Target: a type II bacterial toxin-antitoxin system ParE-like toxin domain-containing protein from Bacillales, possibly one domain of it.

Target sequence: MDLTFSLTKKMEKLIKKLEKRQRKLVDEYENKKEIILKNPGIGKTLKGDLSEYRVYDWTIQGTGIRLAYVYYMEDNHIVFVYFGTRENFYQELGRYVN

Starting binder, a nanobody numbered sequentially along its chain: QVQLVESGGGLVQAGGSLRLSCAASGRTSDIYAMGWFRQAPGKERESVAAIYLRFGATHYADSVKGRFTISRDNSKNTVYLQMNSLKPEDTAVYYCAAADRRGGRILSRPDYWGQGTQVTVSS

This is the structural model for those sequences.
Amino acid sequence: MDLTFSLTKKMEKLIKKLEKRQRKLVDEYENKKEIILKNPGIGKTLKGDLSEYRVYDWTIQGTGIRLAYVYYMEDNHIVFVYFGTRENFYQELGRYVN
Amino acid sequence: QVQLVESGGGLVQAGGSLRLSCAASGRTSDIYAMGWFRQAPGKERESVAAIYLRFGATHYADSVKGRFTISRDNSKNTVYLQMNSLKPEDTAVYYCAAADRRGGRILSRPDYWGQGTQVTVSS
Repeated sequence: MDLTFSLTKKMEKLIKKLEKRQRKLVDEYENKKEIILKNPGIGKTLKGDLSEYRVYDWTIQGTGIRLAYVYYMEDNHIVFVYFGTRENFYQELGRYVN
Repeated sequence: QVQLVESGGGLVQAGGSLRLSCAASGRTSDIYAMGWFRQAPGKERESVAAIYLRFGATHYADSVKGRFTISRDNSKNTVYLQMNSLKPEDTAVYYCAAADRRGGRILSRPDYWGQGTQVTVSS
């Protein structure tokens, strides 16, 4: 099965918001998405209630950026959930738990 | 066990719209995704649209992208397929489907099927 992906609504809104004033950050996200699509296992798994998530991180000008996704291996499908700095990141992932 | 009940099929002119509904009942807590398949006469059943219920993320077959929208209600027990700009090629029996985390594959081999509802698009 070919690899496919989808975005959460929050992720779609985030990207749309950033396209206007932070195009470089959107380009970084697109680059990292392509890396993940070529190697879905590359992100580190989280622990506890967040264990379904994988996280791929990188740095832009000294600031850590994280991209969270879930890989449904049986469907060969990735859901991209959120990306950003650490401050709001884990809170956003938590909203989908339960 | 999960039961799926579809509604909303019918006859419509090309260019028209229909909205299909599917209500899930029974042991739904393990269902990670729901979706729609279709089967035209003489063809294999094919995936049309899916929604990953926890995240609200959606996937579509290329042939329906931009025309069909899958959504869910707040309870996450009912999903909808809004079908716009319908073409004669969309004529098929549409099946609601669901997959659980224990082995289901919503895009290829779901665990549960509805009875099917006929959609016929006249030219």

All structures and binding effects here come from computation rather than measurement.

## Trial 1

Q: What happens on mutating the binder's tyrosine 52 to lysine, in CDR2?

A: Predicted affinity decreases sharply. The tyrosine lies against target Tyr72, His77 and Val79 and hydrogen-bonds to Asp75. Lysine keeps Tyr72 and forms a salt bridge with Asp75, but loses His77 and Val79. The pose shifts, and binder Tyr32 loses its contacts. A charge pair apparently cannot replace the broad ring, so the starting design remains the baseline.

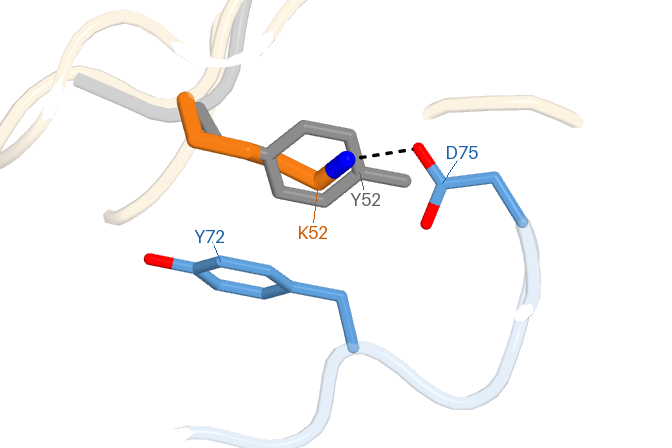
Tyrosine 52 to lysine near Tyr72 and Asp75, with the old binder laid onto the new pose (old side chain gray, new orange, target blue). Here and below, any dashes link polar atoms that lie close in one sampled model; the discussion ignores those that don't recur across predictions.

## Trial 2

Q: How does CDR2 take histidine 59 to threonine?

A: The mutation is predicted to be strongly deleterious and is dropped. Histidine rests against the target's strand residues Thr4 and His77, which threonine may be too short to span. The variant cannot be placed reliably on the target.

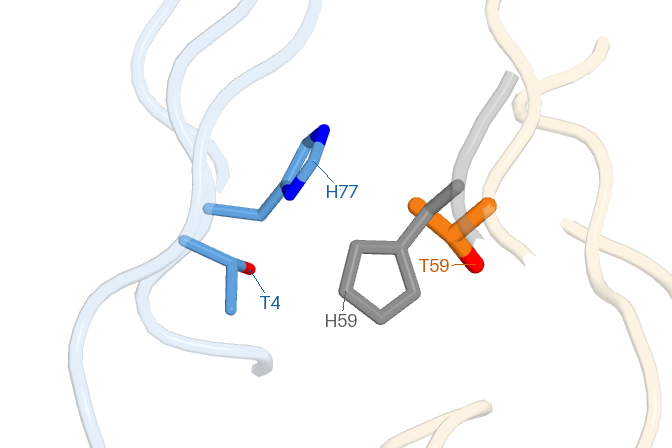
Histidine 59 to threonine, with target Thr4 and His77.

## Trial 3

Q: What about histidine 59 to phenylalanine?

A: This scores far below the baseline too, again without a dependable pose. A ring alone seems insufficient beside target Thr4 and His77. Histidine's particular size and polarity may both matter, and it stays.

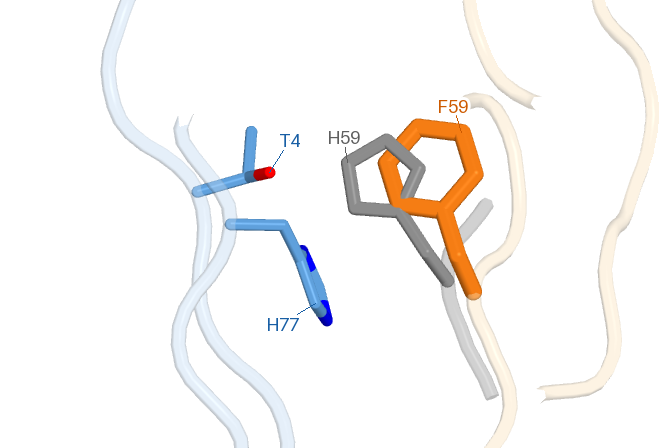
Histidine 59 to phenylalanine beside target Thr4 and His77.

## Trial 4

Q: What follows from tyrosine 32 to phenylalanine in CDR1, together with tyrosine 52 to serine?

A: Predicted affinity falls steeply, and neither is kept. Both tyrosines contact target Tyr72 and hydrogen-bond to Asp75. Phenylalanine lacks the hydroxyl, while serine lacks the ring and its reach. The resulting pose is uncertain, and the two effects cannot be separated.

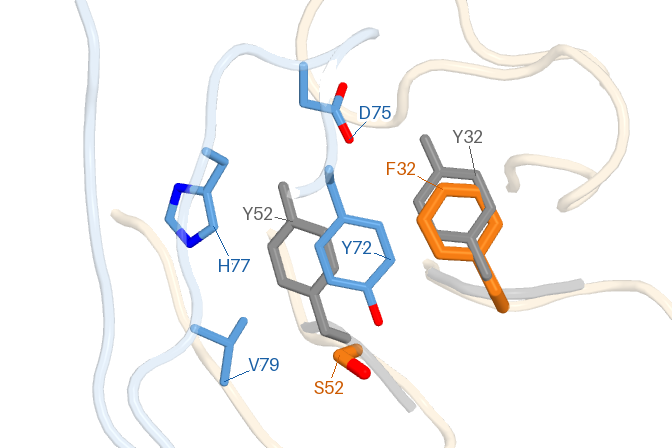
Tyrosine 52 to serine and tyrosine 32 to phenylalanine, laid onto the earlier pose near target Tyr72, Asp75, His77 and Val79.

## Trial 5

Q: How does isoleucine 31 to valine in CDR1 fare alongside alanine 57 to serine in CDR2?

A: The pair scores far below the baseline and is discarded. Binder Ile31 has no lasting target contact, whereas Ala57 touches target Val79. Serine's hydroxyl may suit that nonpolar neighbor poorly, but with two mutations and no reliable pose, the cause stays open.

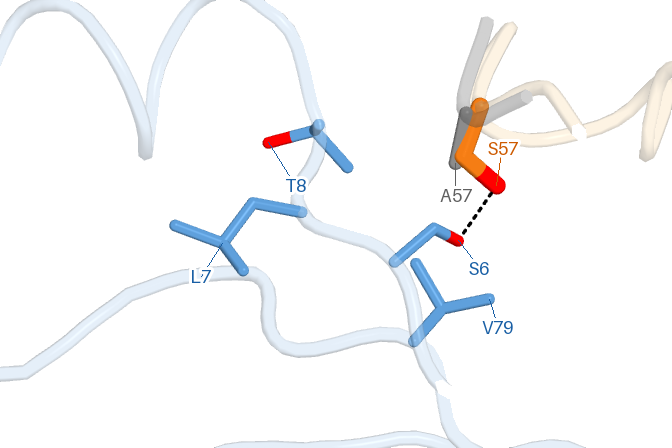
Alanine 57 to serine, with target Ser6, Leu7, Thr8 and Val79.

## Trial 6

Q: What does tyrosine 52 to asparagine do?

A: It is predicted to be highly deleterious, so tyrosine stays. No convincing pose emerges. Asparagine can form hydrogen bonds, but is probably too small to cover target Tyr72, His77 and Val79 while reaching Asp75.

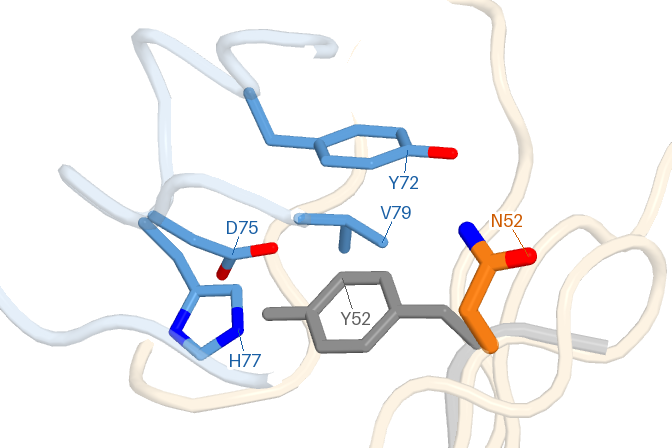
Tyrosine 52 to asparagine, laid onto the earlier pose by target Tyr72, Asp75, His77 and Val79.

## Trial 7

Q: What is the effect of arginine 54 to histidine, in CDR2?

A: Predicted affinity decreases greatly, and arginine is retained. Histidine preserves both the contact with target Tyr96 and the hydrogen bond to its backbone, and also touches Asn98. However, the salt bridge to Glu52, in a target loop, disappears. Histidine is shorter and mostly uncharged, which suggests that a long, positive side chain matters here.

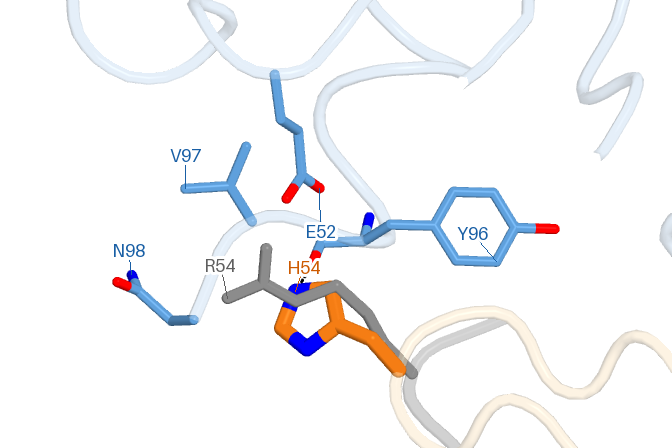
Arginine 54 to histidine among target Glu52, Tyr96, Val97 and Asn98.

## Trial 8

Q: How does phenylalanine 55 to valine, also in CDR2, compare?

A: It scores far below the baseline and is set aside. The phenylalanine sits in a largely hydrophobic patch formed by target Thr8, Tyr53, Val70, Tyr72, Val79, Val81 and Tyr96. Valine is nonpolar but probably too short to fill it, and the binder finds no trustworthy placement.

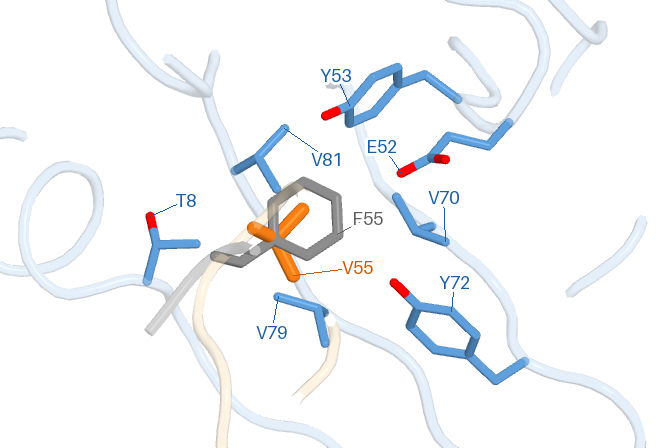
Phenylalanine 55 to valine, with target Thr8, Tyr53, Val70, Tyr72, Val79 and Val81.

## Trial 9

Q: What comes of tyrosine 32 to asparagine with phenylalanine 55 to leucine?

A: Predicted affinity increases, and this pair becomes the baseline. Binder Asn32 gives up the tyrosine's contacts with target Tyr72 and Asp75. Leu55 keeps target Val70, Val79 and Val81 and adds Val97, but loses Thr8 and the surrounding tyrosines. Meanwhile, CDR3 residues Gly104 and Arg105 gain backbone hydrogen bonds to Asp75. These may outweigh the losses, though this trial alone cannot credit either mutation.

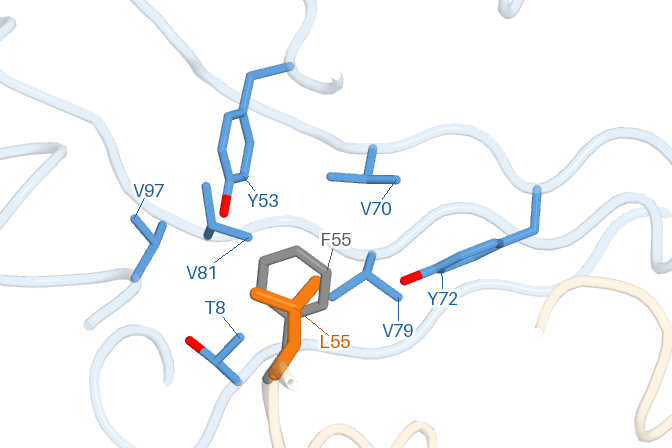
Phenylalanine 55 to leucine amid target Tyr53, Val70, Val79, Val81 and Val97.

## Trial 10

Q: With Asn32 in place, what does leucine 55 to phenylalanine do?

A: The reversal is predicted to be beneficial and becomes the baseline. The ring keeps target Val70, Val79 and Val81, leaves Val97, and recovers Thr8, Tyr53 and Tyr96, apparently filling the patch better than leucine. Binder Arg109 also gains a salt bridge to target Glu74.

Only Asn32 now differs from the start, which isolates it as beneficial in these predictions. It has no steady target contact, so its effect is probably indirect: removing the tyrosine may let CDR3 settle around Asp75.

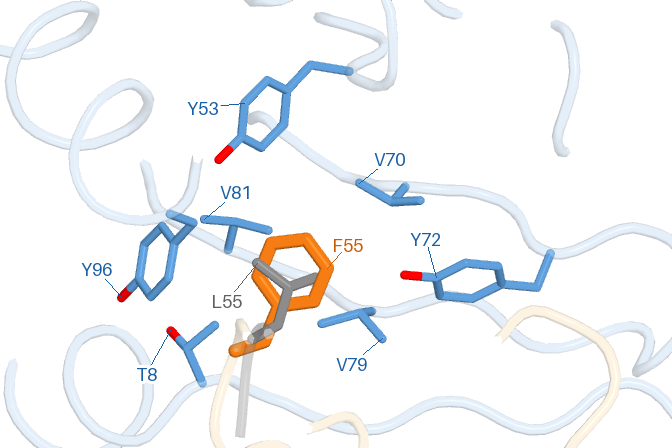
Leucine 55 to phenylalanine amid target Thr8, Tyr53, Val70, Val79, Val81 and Tyr96.

## Trial 11

Q: How does CDR3 respond to leucine 107 to lysine?

A: Predicted affinity drops a long way, so leucine stays. Lysine retains the contacts with target Asp75, including the backbone hydrogen bond, and adds a hydrogen bond to Thr4, but loses His77. Binder Tyr52 also loses target Val79, and Phe55 loses Tyr96. Leucine's nonpolar fit seems worth more than the new polar bond.

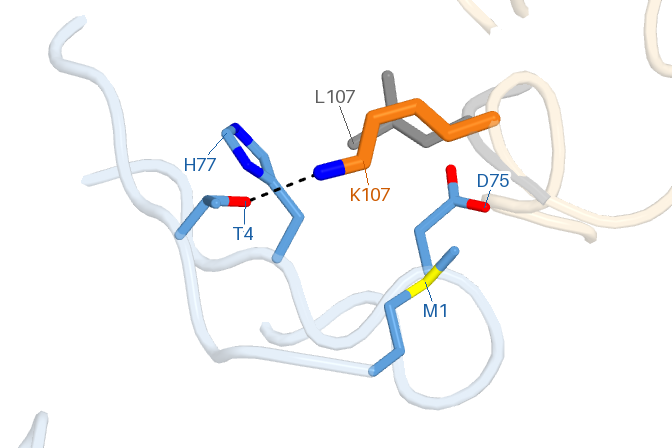
Leucine 107 to lysine near target Thr4, Asp75 and His77.

## Trial 12

Q: What results from tyrosine 52 to glycine plus arginine 54 to glutamate?

A: The combination is predicted to be severely deleterious and is not carried forward. Glycine removes the ring that meets target Tyr72, His77 and Val79, and glutamate puts a negative charge where arginine paired with target Glu52. Either could explain why the pose becomes unreliable.

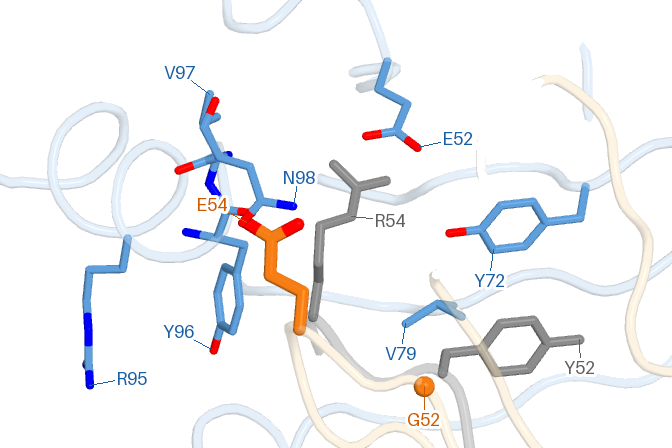
Tyrosine 52 to glycine and arginine 54 to glutamate, laid onto the earlier pose near target Glu52, Tyr72, Val79 and Tyr96.

## Trial 13

Q: What happens with isoleucine 106 to proline, in CDR3?

A: The variant scores far below the baseline, and isoleucine remains. Ile106 hydrogen-bonds to target Asp75 through its backbone. Proline has no backbone NH and restricts the loop's shape, either of which might account for the lack of a credible pose.

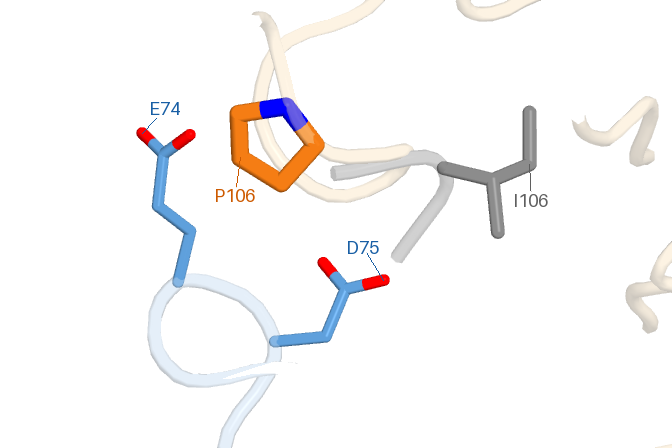
Isoleucine 106 to proline, laid onto the earlier pose beside target Glu74 and Asp75.

## Trial 14

Q: How do arginine 54 to asparagine and, in CDR3, arginine 109 to lysine fare together?

A: Predicted affinity decreases sharply, and both arginines stay. Their salt bridges, Arg54 to target Glu52 and Arg109 to target Glu74, vanish, and neither replacement holds a steady contact, although lysine is still positive. Binder Tyr52 also loses its hydrogen bond to Asp75. Each mutation's share is unknown.

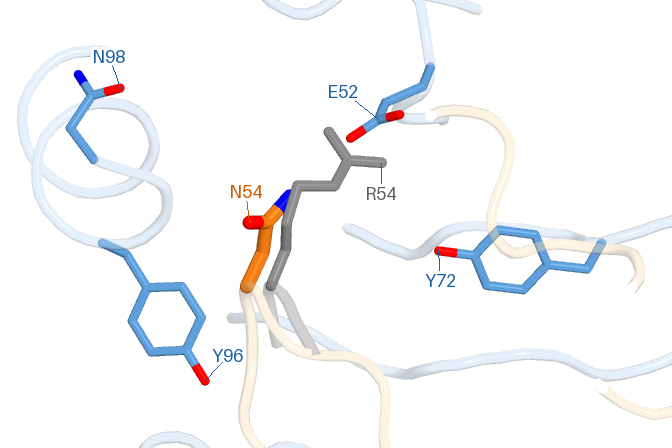
Arginine 54 to asparagine, with target Glu52, Tyr72, Tyr96 and Asn98.

## Trial 15

Q: What about alanine 57 to lysine, paired with glycine 104 to histidine in CDR3?

A: The pair scores below the baseline and is dropped. Lys57 meets target Tyr72 and His77 instead of Val79, and His104 loses glycine's backbone hydrogen bond with Asp75. The pose shifts, taking binder Tyr52 off His77 and Val79, and Phe55 off Val70. Added bulk at either position could be responsible.

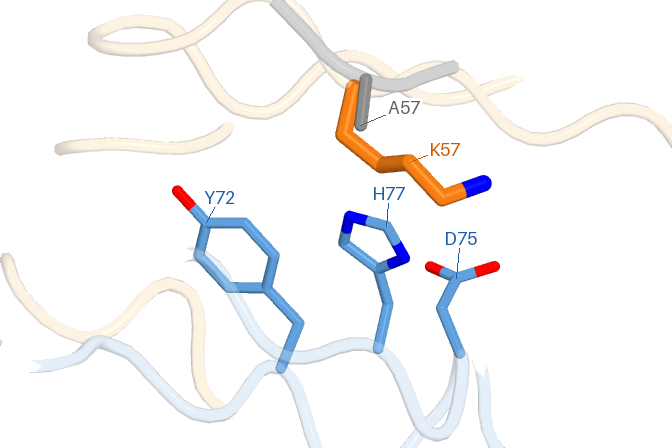
Alanine 57 to lysine near target Tyr72, Asp75 and His77, with the old binder laid onto the new pose.

## Trial 16

Q: What does alanine 57 to serine do on its own?

A: It is predicted to be strongly deleterious, so alanine stays. No dependable pose is found. On this baseline one added hydroxyl is enough for a large loss, suggesting that the space beside target Val79 favors a small, nonpolar residue.

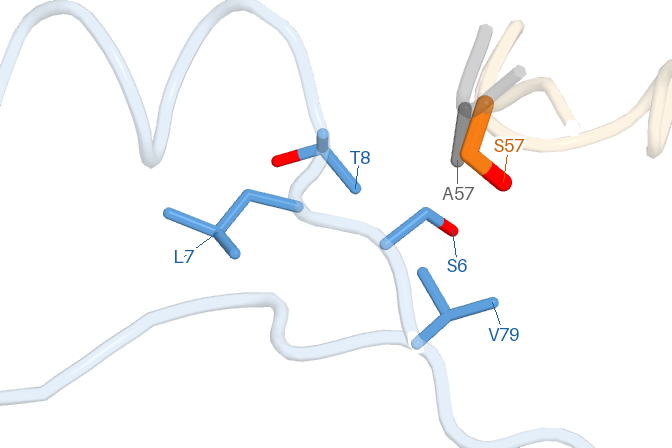
Alanine 57 to serine beside target Ser6, Leu7, Thr8 and Val79.

## Trial 17

Q: What is the effect of leucine 107 to isoleucine?

A: Predicted affinity falls heavily, leaving the baseline unchanged. Leucine fits against target Asp75 and His77, while the isoleucine variant cannot be positioned with confidence. The two are equally large and similarly hydrophobic, so shape is the likely issue: isoleucine branches nearer the backbone.

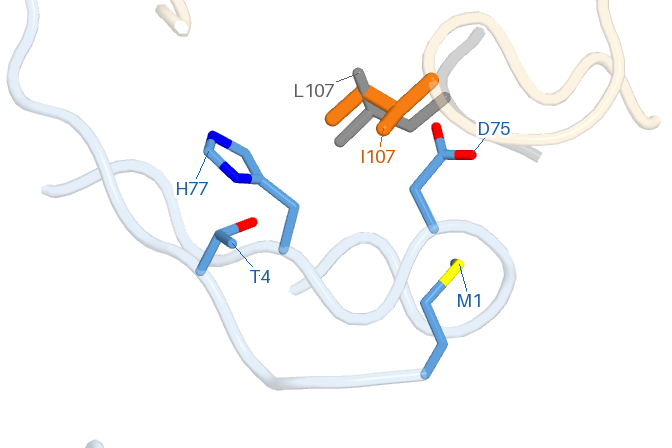
Leucine 107 to isoleucine, with target Met1, Thr4, Asp75 and His77.

## Trial 18

Q: What follows from glycine 56 to glutamate in CDR2, with serine 108 to isoleucine in CDR3?

A: Together they are predicted to be deleterious, and neither is kept. Binder Gly56 only grazes target Lys9, and glutamate makes no steady contact. Ile108 still touches target Met1 but loses serine's side-chain and backbone hydrogen bonds to Asp75. The Gly104 bond to Asp75 and the Arg109 salt bridge to Glu74 also go. A loosened CDR3 is a plausible cause, though neither mutation is isolated.

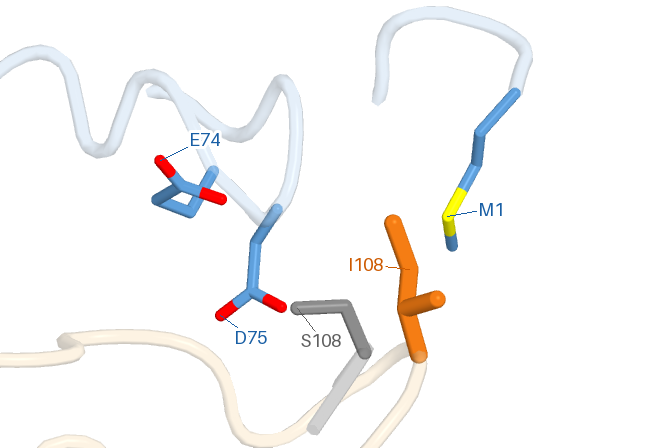
Serine 108 to isoleucine near target Met1, Glu74 and Asp75.

## The best design

The design from trial 10 is the best overall. It scores far above the start, has a confidently modelled interface, and carries a single mutation, tyrosine 32 to asparagine.

Final sequence: QVQLVESGGGLVQAGGSLRLSCAASGRTSDINAMGWFRQAPGKERESVAAIYLRFGATHYADSVKGRFTISRDNSKNTVYLQMNSLKPEDTAVYYCAAADRRGGRILSRPDYWGQGTQVTVSS

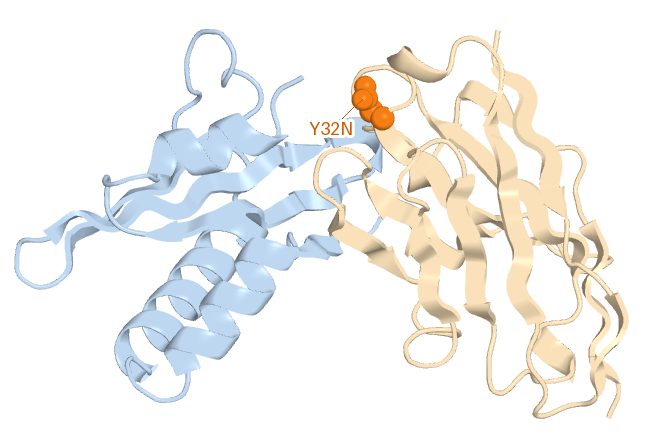
The final complex, with the target pale blue, the binder pale orange and the side chain from tyrosine 32 to asparagine as orange spheres.

## What this target wants

The predictions favor a CDR2 that covers the target's strands. Binder position 55 does best with an aromatic ring over target Val70, Val79 and Val81, and position 52 with a tyrosine that spans Tyr72, His77 and Val79 while bonding to Asp75. Around them, the preferences are small, nonpolar Ala57 against Val79, His59 against Thr4 and His77, and long, positive Arg54 facing Glu52.

In CDR3, they favor a loop that surrounds target Asp75 with backbone hydrogen bonds from residues 104 through 108. Leu107 supplies a shape that suits Asp75 and His77, Ser108 adds its hydroxyl, and Arg109 pairs with Glu74, although the last two were only mutated alongside other positions. In CDR1, asparagine is preferred to tyrosine at 32, despite making no steady contact.

The predictions argue against shrinking the rings at 52 and 55, replacing His59, removing the charge at 54, adding a hydroxyl at 57 and putting proline at 106. They also disfavor trading a snug fit for a new polar bond, as lysine does at 52 and 107.